# Editing a nanobody against FlgN

The target is the FlgN protein from Chitinophaga, possibly a single domain of it.

Target sequence: MKNELCEMLHQNEAWKEILKQLENENIFFKTKLTDILTTDLPKVQLAHLEFFQSRFLKMDSRIGLLRHEIREYTILLKQQTGSLEQEFLNRYKNLRENIFSIRESFQLLRADFQDYLSDAFPGISAKHIG

Starting nanobody, numbered sequentially: DVQLVESGGGVVQPGGSLRLSCVASGYISSDARMGWYRQAPGKEREKVAHILSLGLAHYADSAKGRFTISRDESKNTVYLQMNSLRPEDTAAYYCRAYDPDDGEEYWGQGTLVTVSS

Modelled complex:
Amino acid sequence: MKNELCEMLHQNEAWKEILKQLENENIFFKTKLTDILTTDLPKVQLAHLEFFQSRFLKMDSRIGLLRHEIREYTILLKQQTGSLEQEFLNRYKNLRENIFSIRESFQLLRADFQDYLSDAFPGISAKHIG
Amino acid sequence: DVQLVESGGGVVQPGGSLRLSCVASGYISSDARMGWYRQAPGKEREKVAHILSLGLAHYADSAKGRFTISRDESKNTVYLQMNSLRPEDTAAYYCRAYDPDDGEEYWGQGTLVTVSS
Repeated sequence: MKNELCEMLHQNEAWKEILKQLENENIFFKTKLTDILTTDLPKVQLAHLEFFQSRFLKMDSRIGLLRHEIREYTILLKQQTGSLEQEFLNRYKNLRENIFSIRESFQLLRADFQDYLSDAFPGISAKHIG
Repeated sequence: DVQLVESGGGVVQPGGSLRLSCVASGYISSDARMGWYRQAPGKEREKVAHILSLGLAHYADSAKGRFTISRDESKNTVYLQMNSLRPEDTAAYYCRAYDPDDGEEYWGQGTLVTVSS
């Protein structure tokens, strides 16, 4: 019981770090996208970039929601005495699944954006975007 | 609650063409990542192509220039047009839908493509 609660609290801190890393990477790609958008672009490329911008903004929302849920859950766990109710165990499991899911979704978004840049801006792999 | 059903596979001679279809039963977001994968006997499943919103498509090197992925949202269907088929394209072809917002993943049962004389 005490060891299980302690492990859950340690895991919650590890999840906060994962979300911080995702947030930093998300900021990096949004910045890169903004730099490209400051150049003179055909309308088709602008529409594609706006699609990816929407995806990165939705990722911000997912990160924020999940960070809030972890923070709220951490507070509730620290107030527990005695046995953990099944509802808390189910919430922990759902949080774990959502963390793995958001990491996987971000990896795909990153790969898809990198593929797009490689296809649409082939010279960029050899030059800075400017 | 989403089910994907592939069709259009068959036996074709080298250099021939086939068009695969993947019909979804149920709702799939227009932002969903749709794709075709294939698995030859004794090999790992590999991506052939995927398509994003606004018709953004990406292809494996083995498929570039020969295959075209497309999506008809009004029919809830994804297509793979395969031209200039080679014996090494022989595989079971699977449709995949992936919702990037919640990570939900769906696979079809597959359709068999055989390229032989």

Every structure and binding outcome here was predicted, and none was measured.

## The CDR2 face and its neighbors

Trial 1 made L52R+H58K+G103S. The binder's L52 had rested against target F51, F52 and D112, its H58 lay against target D115, and its G103 grazed target S101 and S105. The variant underperformed the starting design by a wide margin in silico and could not be placed reliably. A charged arginine may suit the two phenylalanines poorly, but the edits were not tested separately.

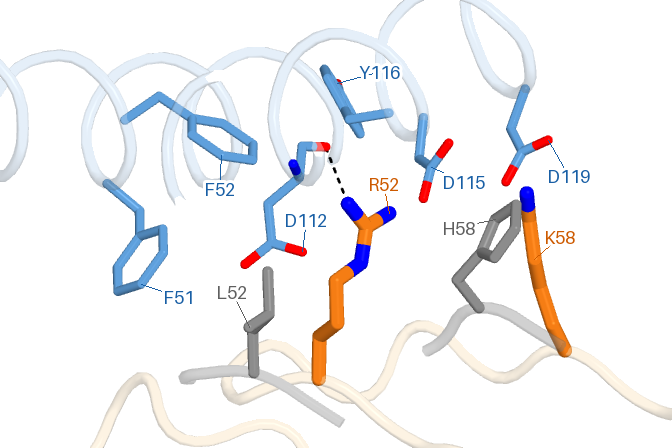
L52R and H58K near target F51, F52, D112 and D115, with old side chains in gray, new ones in orange and target residues in blue. Only one of the repeated predictions is pictured each time, with dashes for its possible hydrogen bonds; the description keeps to bonds found in a majority of the models.

Trial 2 tried H50Y alone, changing a binder histidine that hydrogen-bonded to target D112. This was predicted to destabilize the complex severely, and no trustworthy pose emerged. Tyrosine can also donate a hydrogen bond, but its longer reach may have put the hydroxyl out of position or crowded the site.

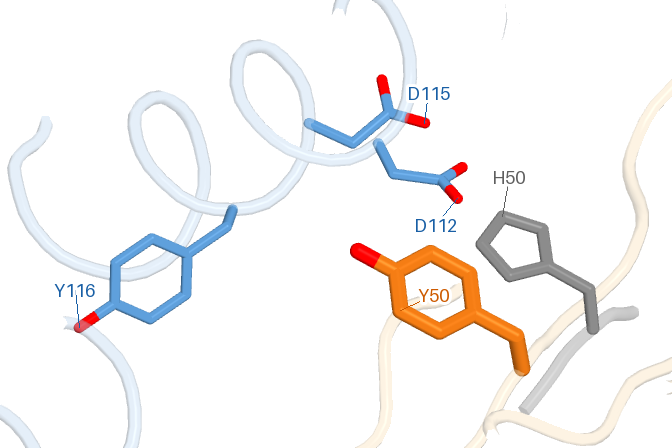
H50Y beside target D112, D115 and Y116.

Trial 3 combined L52D+L56F+P100S. Besides binder L52 on the phenylalanine pair, this changed L56, which touched target H48, F52 and Y116, and P100, which leaned on target R55 and made backbone hydrogen bonds to R62 and S105. The design fell far short in silico, with its placement uncertain. An aspartate between aromatic rings and the acidic target D112 is one plausible cause.

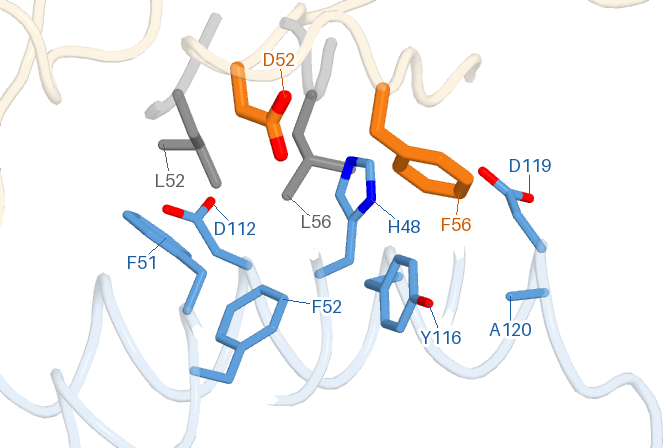
L56F and L52D among target H48, F51, F52, D112 and Y116.

In trial 4, the edits were D31T+L56P+Y98M. Binder D31 had formed salt bridges with target R55 and K58, L56 sat by target H48, F52 and Y116, and Y98 hydrogen-bonded to target S105 while touching L108. The combination underperformed in silico and gave no dependable pose. Losing the charge, constraining CDR2 with proline or removing the tyrosine hydroxyl could each have contributed.

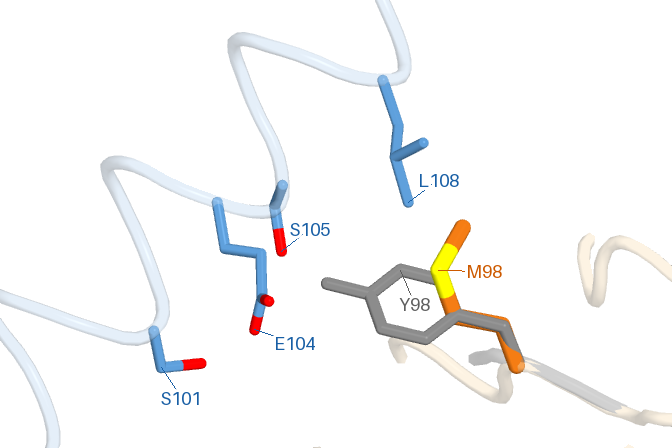
Y98M near target S105 and L108, with the variant laid onto the earlier design's pose.

## Binder positions 33 and 56

Trial 5 tested R33H in CDR1, where the binder's arginine lay against target L108 and formed a salt bridge with D112. A large destabilization was predicted, and the binding geometry was unresolved. Histidine is shorter and mostly neutral, so it probably could not replace that charge pair.

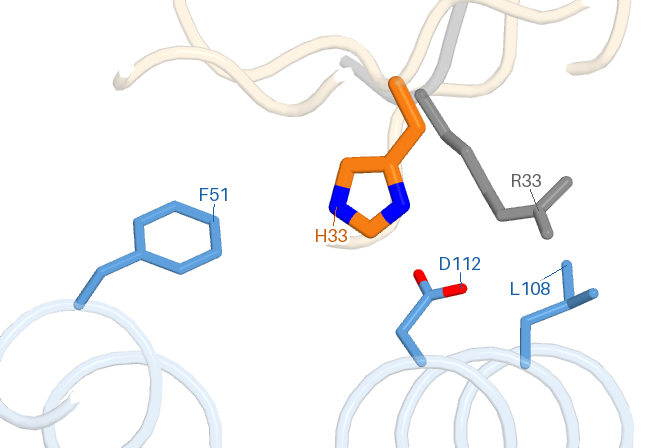
R33H with target F51, L108 and D112.

Trial 6 made L56I, swapping the leucine that touched target H48, F52 and Y116 for its isomer. The edit outperformed the starting design in silico and became the running best. Binder I56 kept target H48 and Y116 but traded F52 for F51, and binder K47 gained a salt bridge with target D115. Branching closer to the backbone may have seated the loop better while keeping the contact hydrophobic.

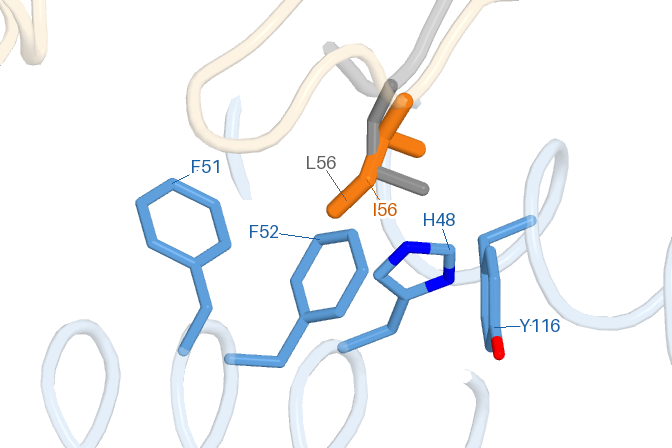
L56I among target H48, F51, F52 and Y116.

Trial 7 added R33H+L54Y+G103M to that design. Binder R33 had paired with target D112, L54 touched target A47 and H48, and G103 only skimmed target S101 and S105. The variant heavily underperformed the running best in silico and had no credible pose. Since R33H had been damaging alone, it could account for the result, which says little about the other two edits.

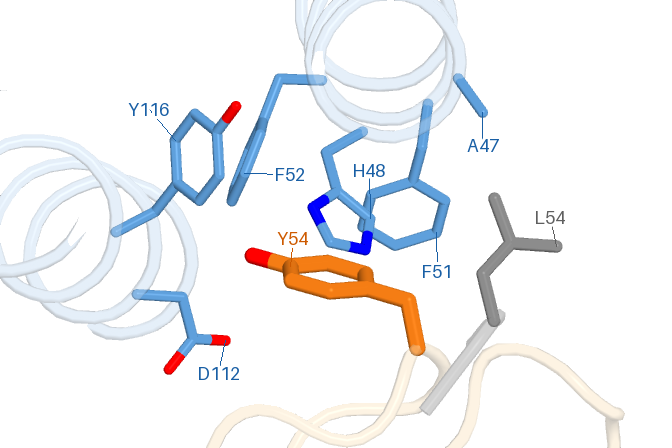
L54Y with target A47, H48, F51 and F52.

Trial 8 introduced I56T, where the binder's isoleucine met target H48, F51 and Y116. The complex was predicted to be greatly destabilized, and the nanobody's position became uncertain. Threonine branches at the same carbon but is smaller and polar, which suggests that this aromatic patch needs nonpolar bulk as well as shape.

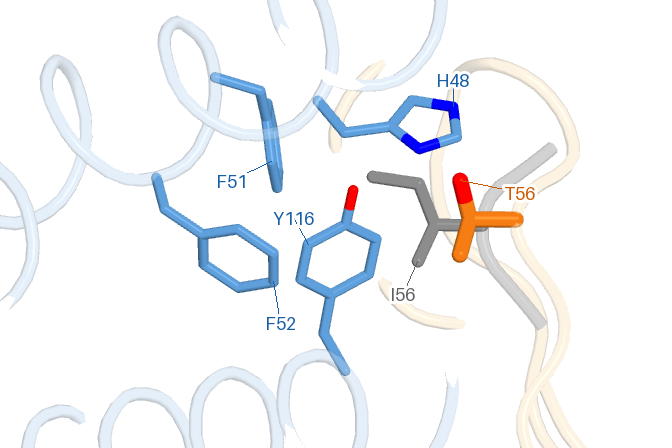
I56T near target H48, F51 and Y116, with the variant laid onto the earlier design's pose.

Trial 9 made R33E, reversing the charge of the binder residue paired with target D112. It underperformed badly in silico, without a reliable pose. The glutamate would likely repel D112. Together with R33H, this points to a need for a long, positively charged side chain here.

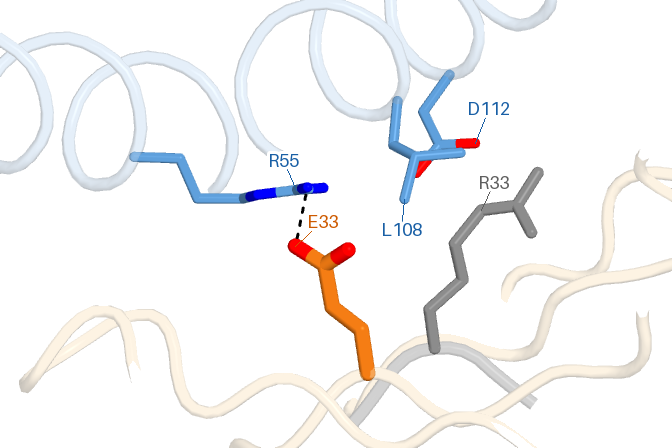
R33E with target R55, L108 and D112.

## The loops around target F51 and R55

Trial 10 combined S53I+I56L+D102P. Binder S53 had touched target F51, I56 met target H48, F51 and Y116, and D102 brushed target S101. These edits were predicted to destabilize the complex strongly, and no convincing pose was found. Restoring leucine undid the earlier gain, but the size of the drop suggests an added cost from bulk at position 53, proline in CDR3, or both.

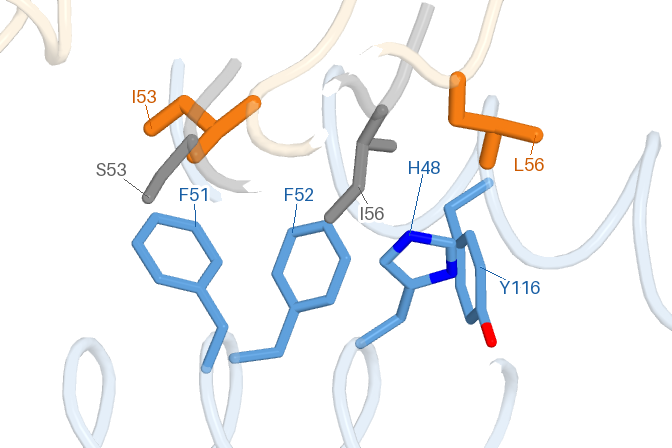
I56L and S53I beside target H48, F51, F52 and Y116.

Trial 11 made M34L+L54Y+P100Y. Binder M34 had no persistent target contact, L54 touched target A47 and H48, and P100 lay against target R55 with backbone hydrogen bonds to R62 and S105. The variant outperformed the running best by a wide margin in silico, and all three edits were carried forward.

Binder Y100 spread across target F51, R55, L108, L109 and D112, hydrogen-bonding to D112 and keeping the backbone bond to R62, though not to S105. Binder Y54 touched target A47 and F51 and made a backbone hydrogen bond with H48, while L34 still had no lasting contact. Elsewhere, binder D31 settled against target F51 and R55, R33 regained target L108, and L52 lost target D112. The tyrosines probably helped by covering nonpolar surface while still making polar contacts, although no edit can be credited alone.

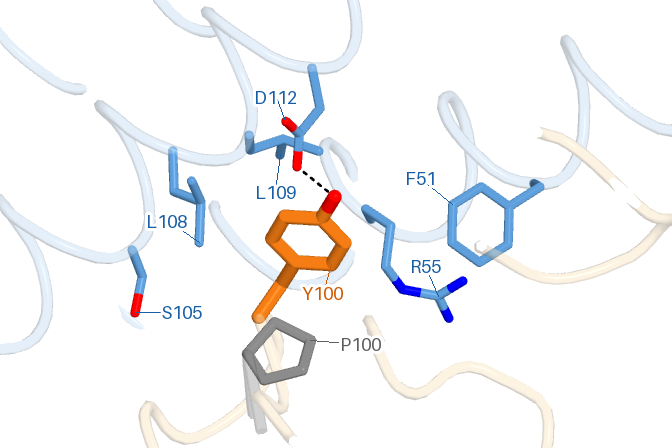
P100Y among target F51, R55, L108, L109 and D112.

Trial 12 tried D31Q+I56F+Y98P. Binder D31 now touched target F51 and formed a salt bridge with R55, I56 rested on target H48 and F51, and Y98 hydrogen-bonded to target S105 and lay against L108. The design underperformed the running best sharply in silico, and its pose shifted.

Binder Q31 kept only target F51, P98 kept only L108, and F56 reached H48, Y116 and A120. Binder R33 left target L108 and D112 for D115 and a salt bridge with D119, while L52 moved from target F51 to H48. Lost polar anchors and a larger ring at position 56 may together have pushed the nanobody out of register.

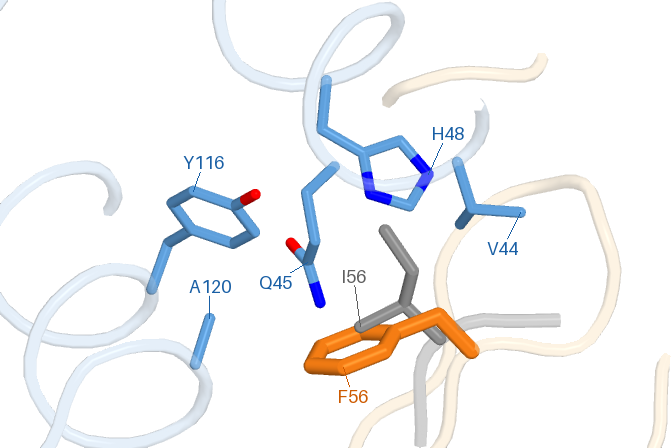
I56F near target H48, Y116 and A120, with the old binder laid onto the new pose.

Trial 13 made I56D+Y100N+D101K. Binder I56 had touched target H48 and F51, Y100 spanned the surface from target F51 to D112, and D101 formed salt bridges with target R55 and K58. A major destabilization was predicted, leaving the pose unresolved. Each edit had a plausible cost: a charge against aromatic rings, the loss of a broad contact, and a lysine facing positive residues.

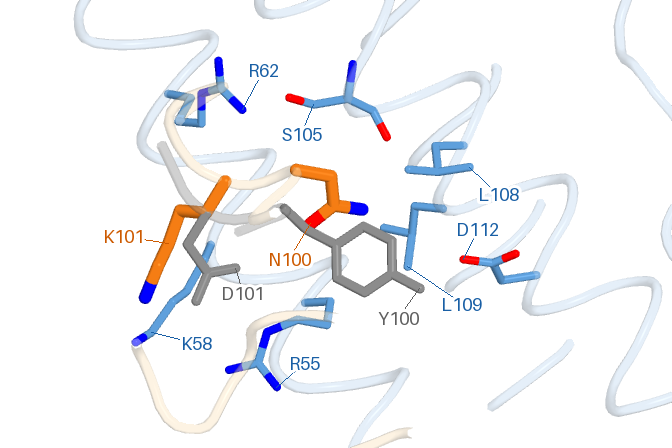
Y100N and D101K near target R55, K58, L108 and D112, with the variant laid onto the earlier design's pose.

## CDR3 along target S101 to L108

Trial 14 tested R96Y, at a binder residue that only grazed target L108. It underperformed the running best in silico. Y96 made no consistent target contact, and so small a change at the interface does not explain the loss. The arginine may have helped support the loop.

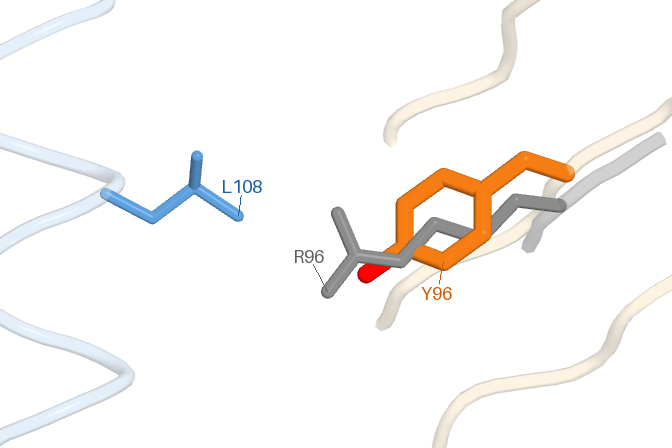
R96Y near target L108.

Trial 15 combined Y98W+D102E+G103L. Binder Y98 had hydrogen-bonded to the side chain and backbone of target S105 and touched L108. Binder D102 and G103 skimmed target R62 and S101, with G103 also near S105. The edits were predicted to destabilize the complex.

Binder W98 still touched target S105 and L108 but lost the hydrogen bonds, E102 made no lasting contact, and L103 lay against target R62 and S101. The backbone bond to target R62 passed from binder Y100 to D101. The added bulk may not have repaid the lost bonds to S105, though that change was not isolated.

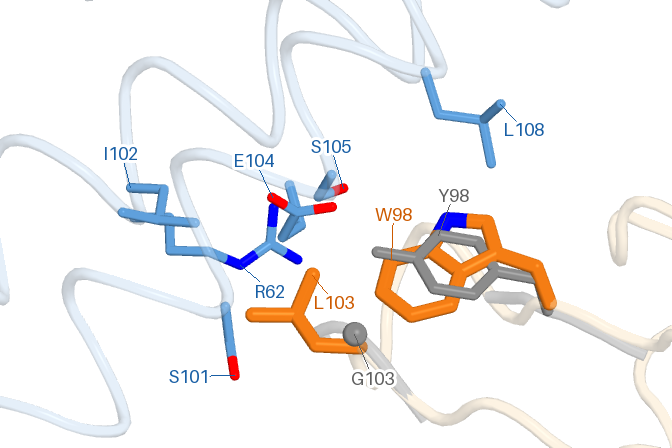
Y98W and G103L along target R62, S101, S105 and L108.

Trial 16 made D102L, replacing a binder aspartate in fleeting contact with target R62 and S101. It performed about the same in silico, so the running best was kept. L102 just brushed target R62, suggesting that this edge position gains little from either a charge or a hydrophobic side chain.

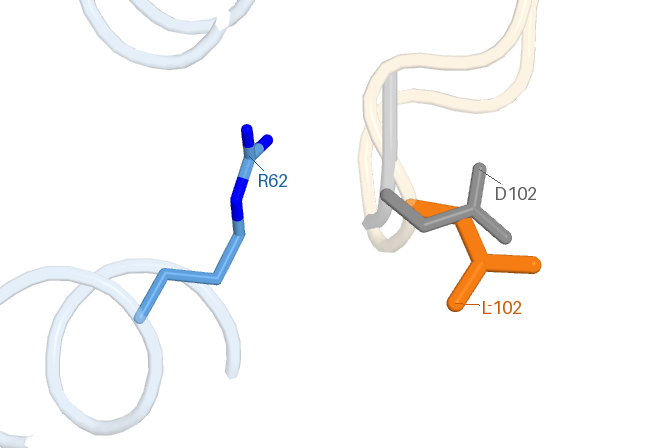
D102L beside target R62.

## The whole interface

The best design overall came from trial 11 and carried M34L+L54Y+L56I+P100Y. It far outperformed the starting nanobody in silico, with a confidently predicted interface.

Final sequence: DVQLVESGGGVVQPGGSLRLSCVASGYISSDARLGWYRQAPGKEREKVAHILSYGIAHYADSAKGRFTISRDESKNTVYLQMNSLRPEDTAAYYCRAYDYDDGEEYWGQGTLVTVSS

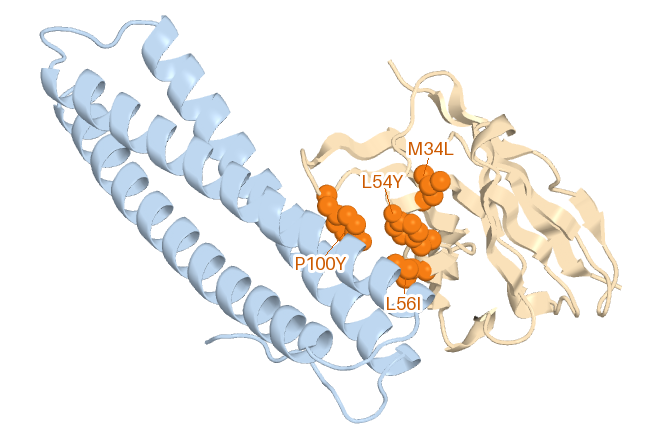
The final complex, with the target in pale blue, the binder in pale orange and side chains that differ from the start as orange spheres.

The predictions favor nonpolar coverage of the helical surface around target F51. Binder L52, S53, Y54 and I56 supplied it from CDR2, and Y100 extended it to target L108 and L109. Isoleucine was preferred to leucine or threonine at position 56. The support for tyrosines at 54 and 100 comes from a combined edit.

Around that patch, the predictions favor matched charges and hydrogen bonds. Arginine at binder 33 suited target D112, while aspartates at 31 and 101 faced target R55, with D101 also reaching K58. Binder Y98 offered hydrogen bonds to target S105, and H58 touched target D115 and bonded to D119. Binder position 102 tolerated leucine.

The clearest things to avoid, by these predictions, are histidine or glutamate at binder 33, threonine at 56, and tyrosine at 50 or 96. Charges at 52 or 56, prolines added to the loops, and replacements for D31, Y98 or D101 also look unfavorable, though they were tested only alongside other edits.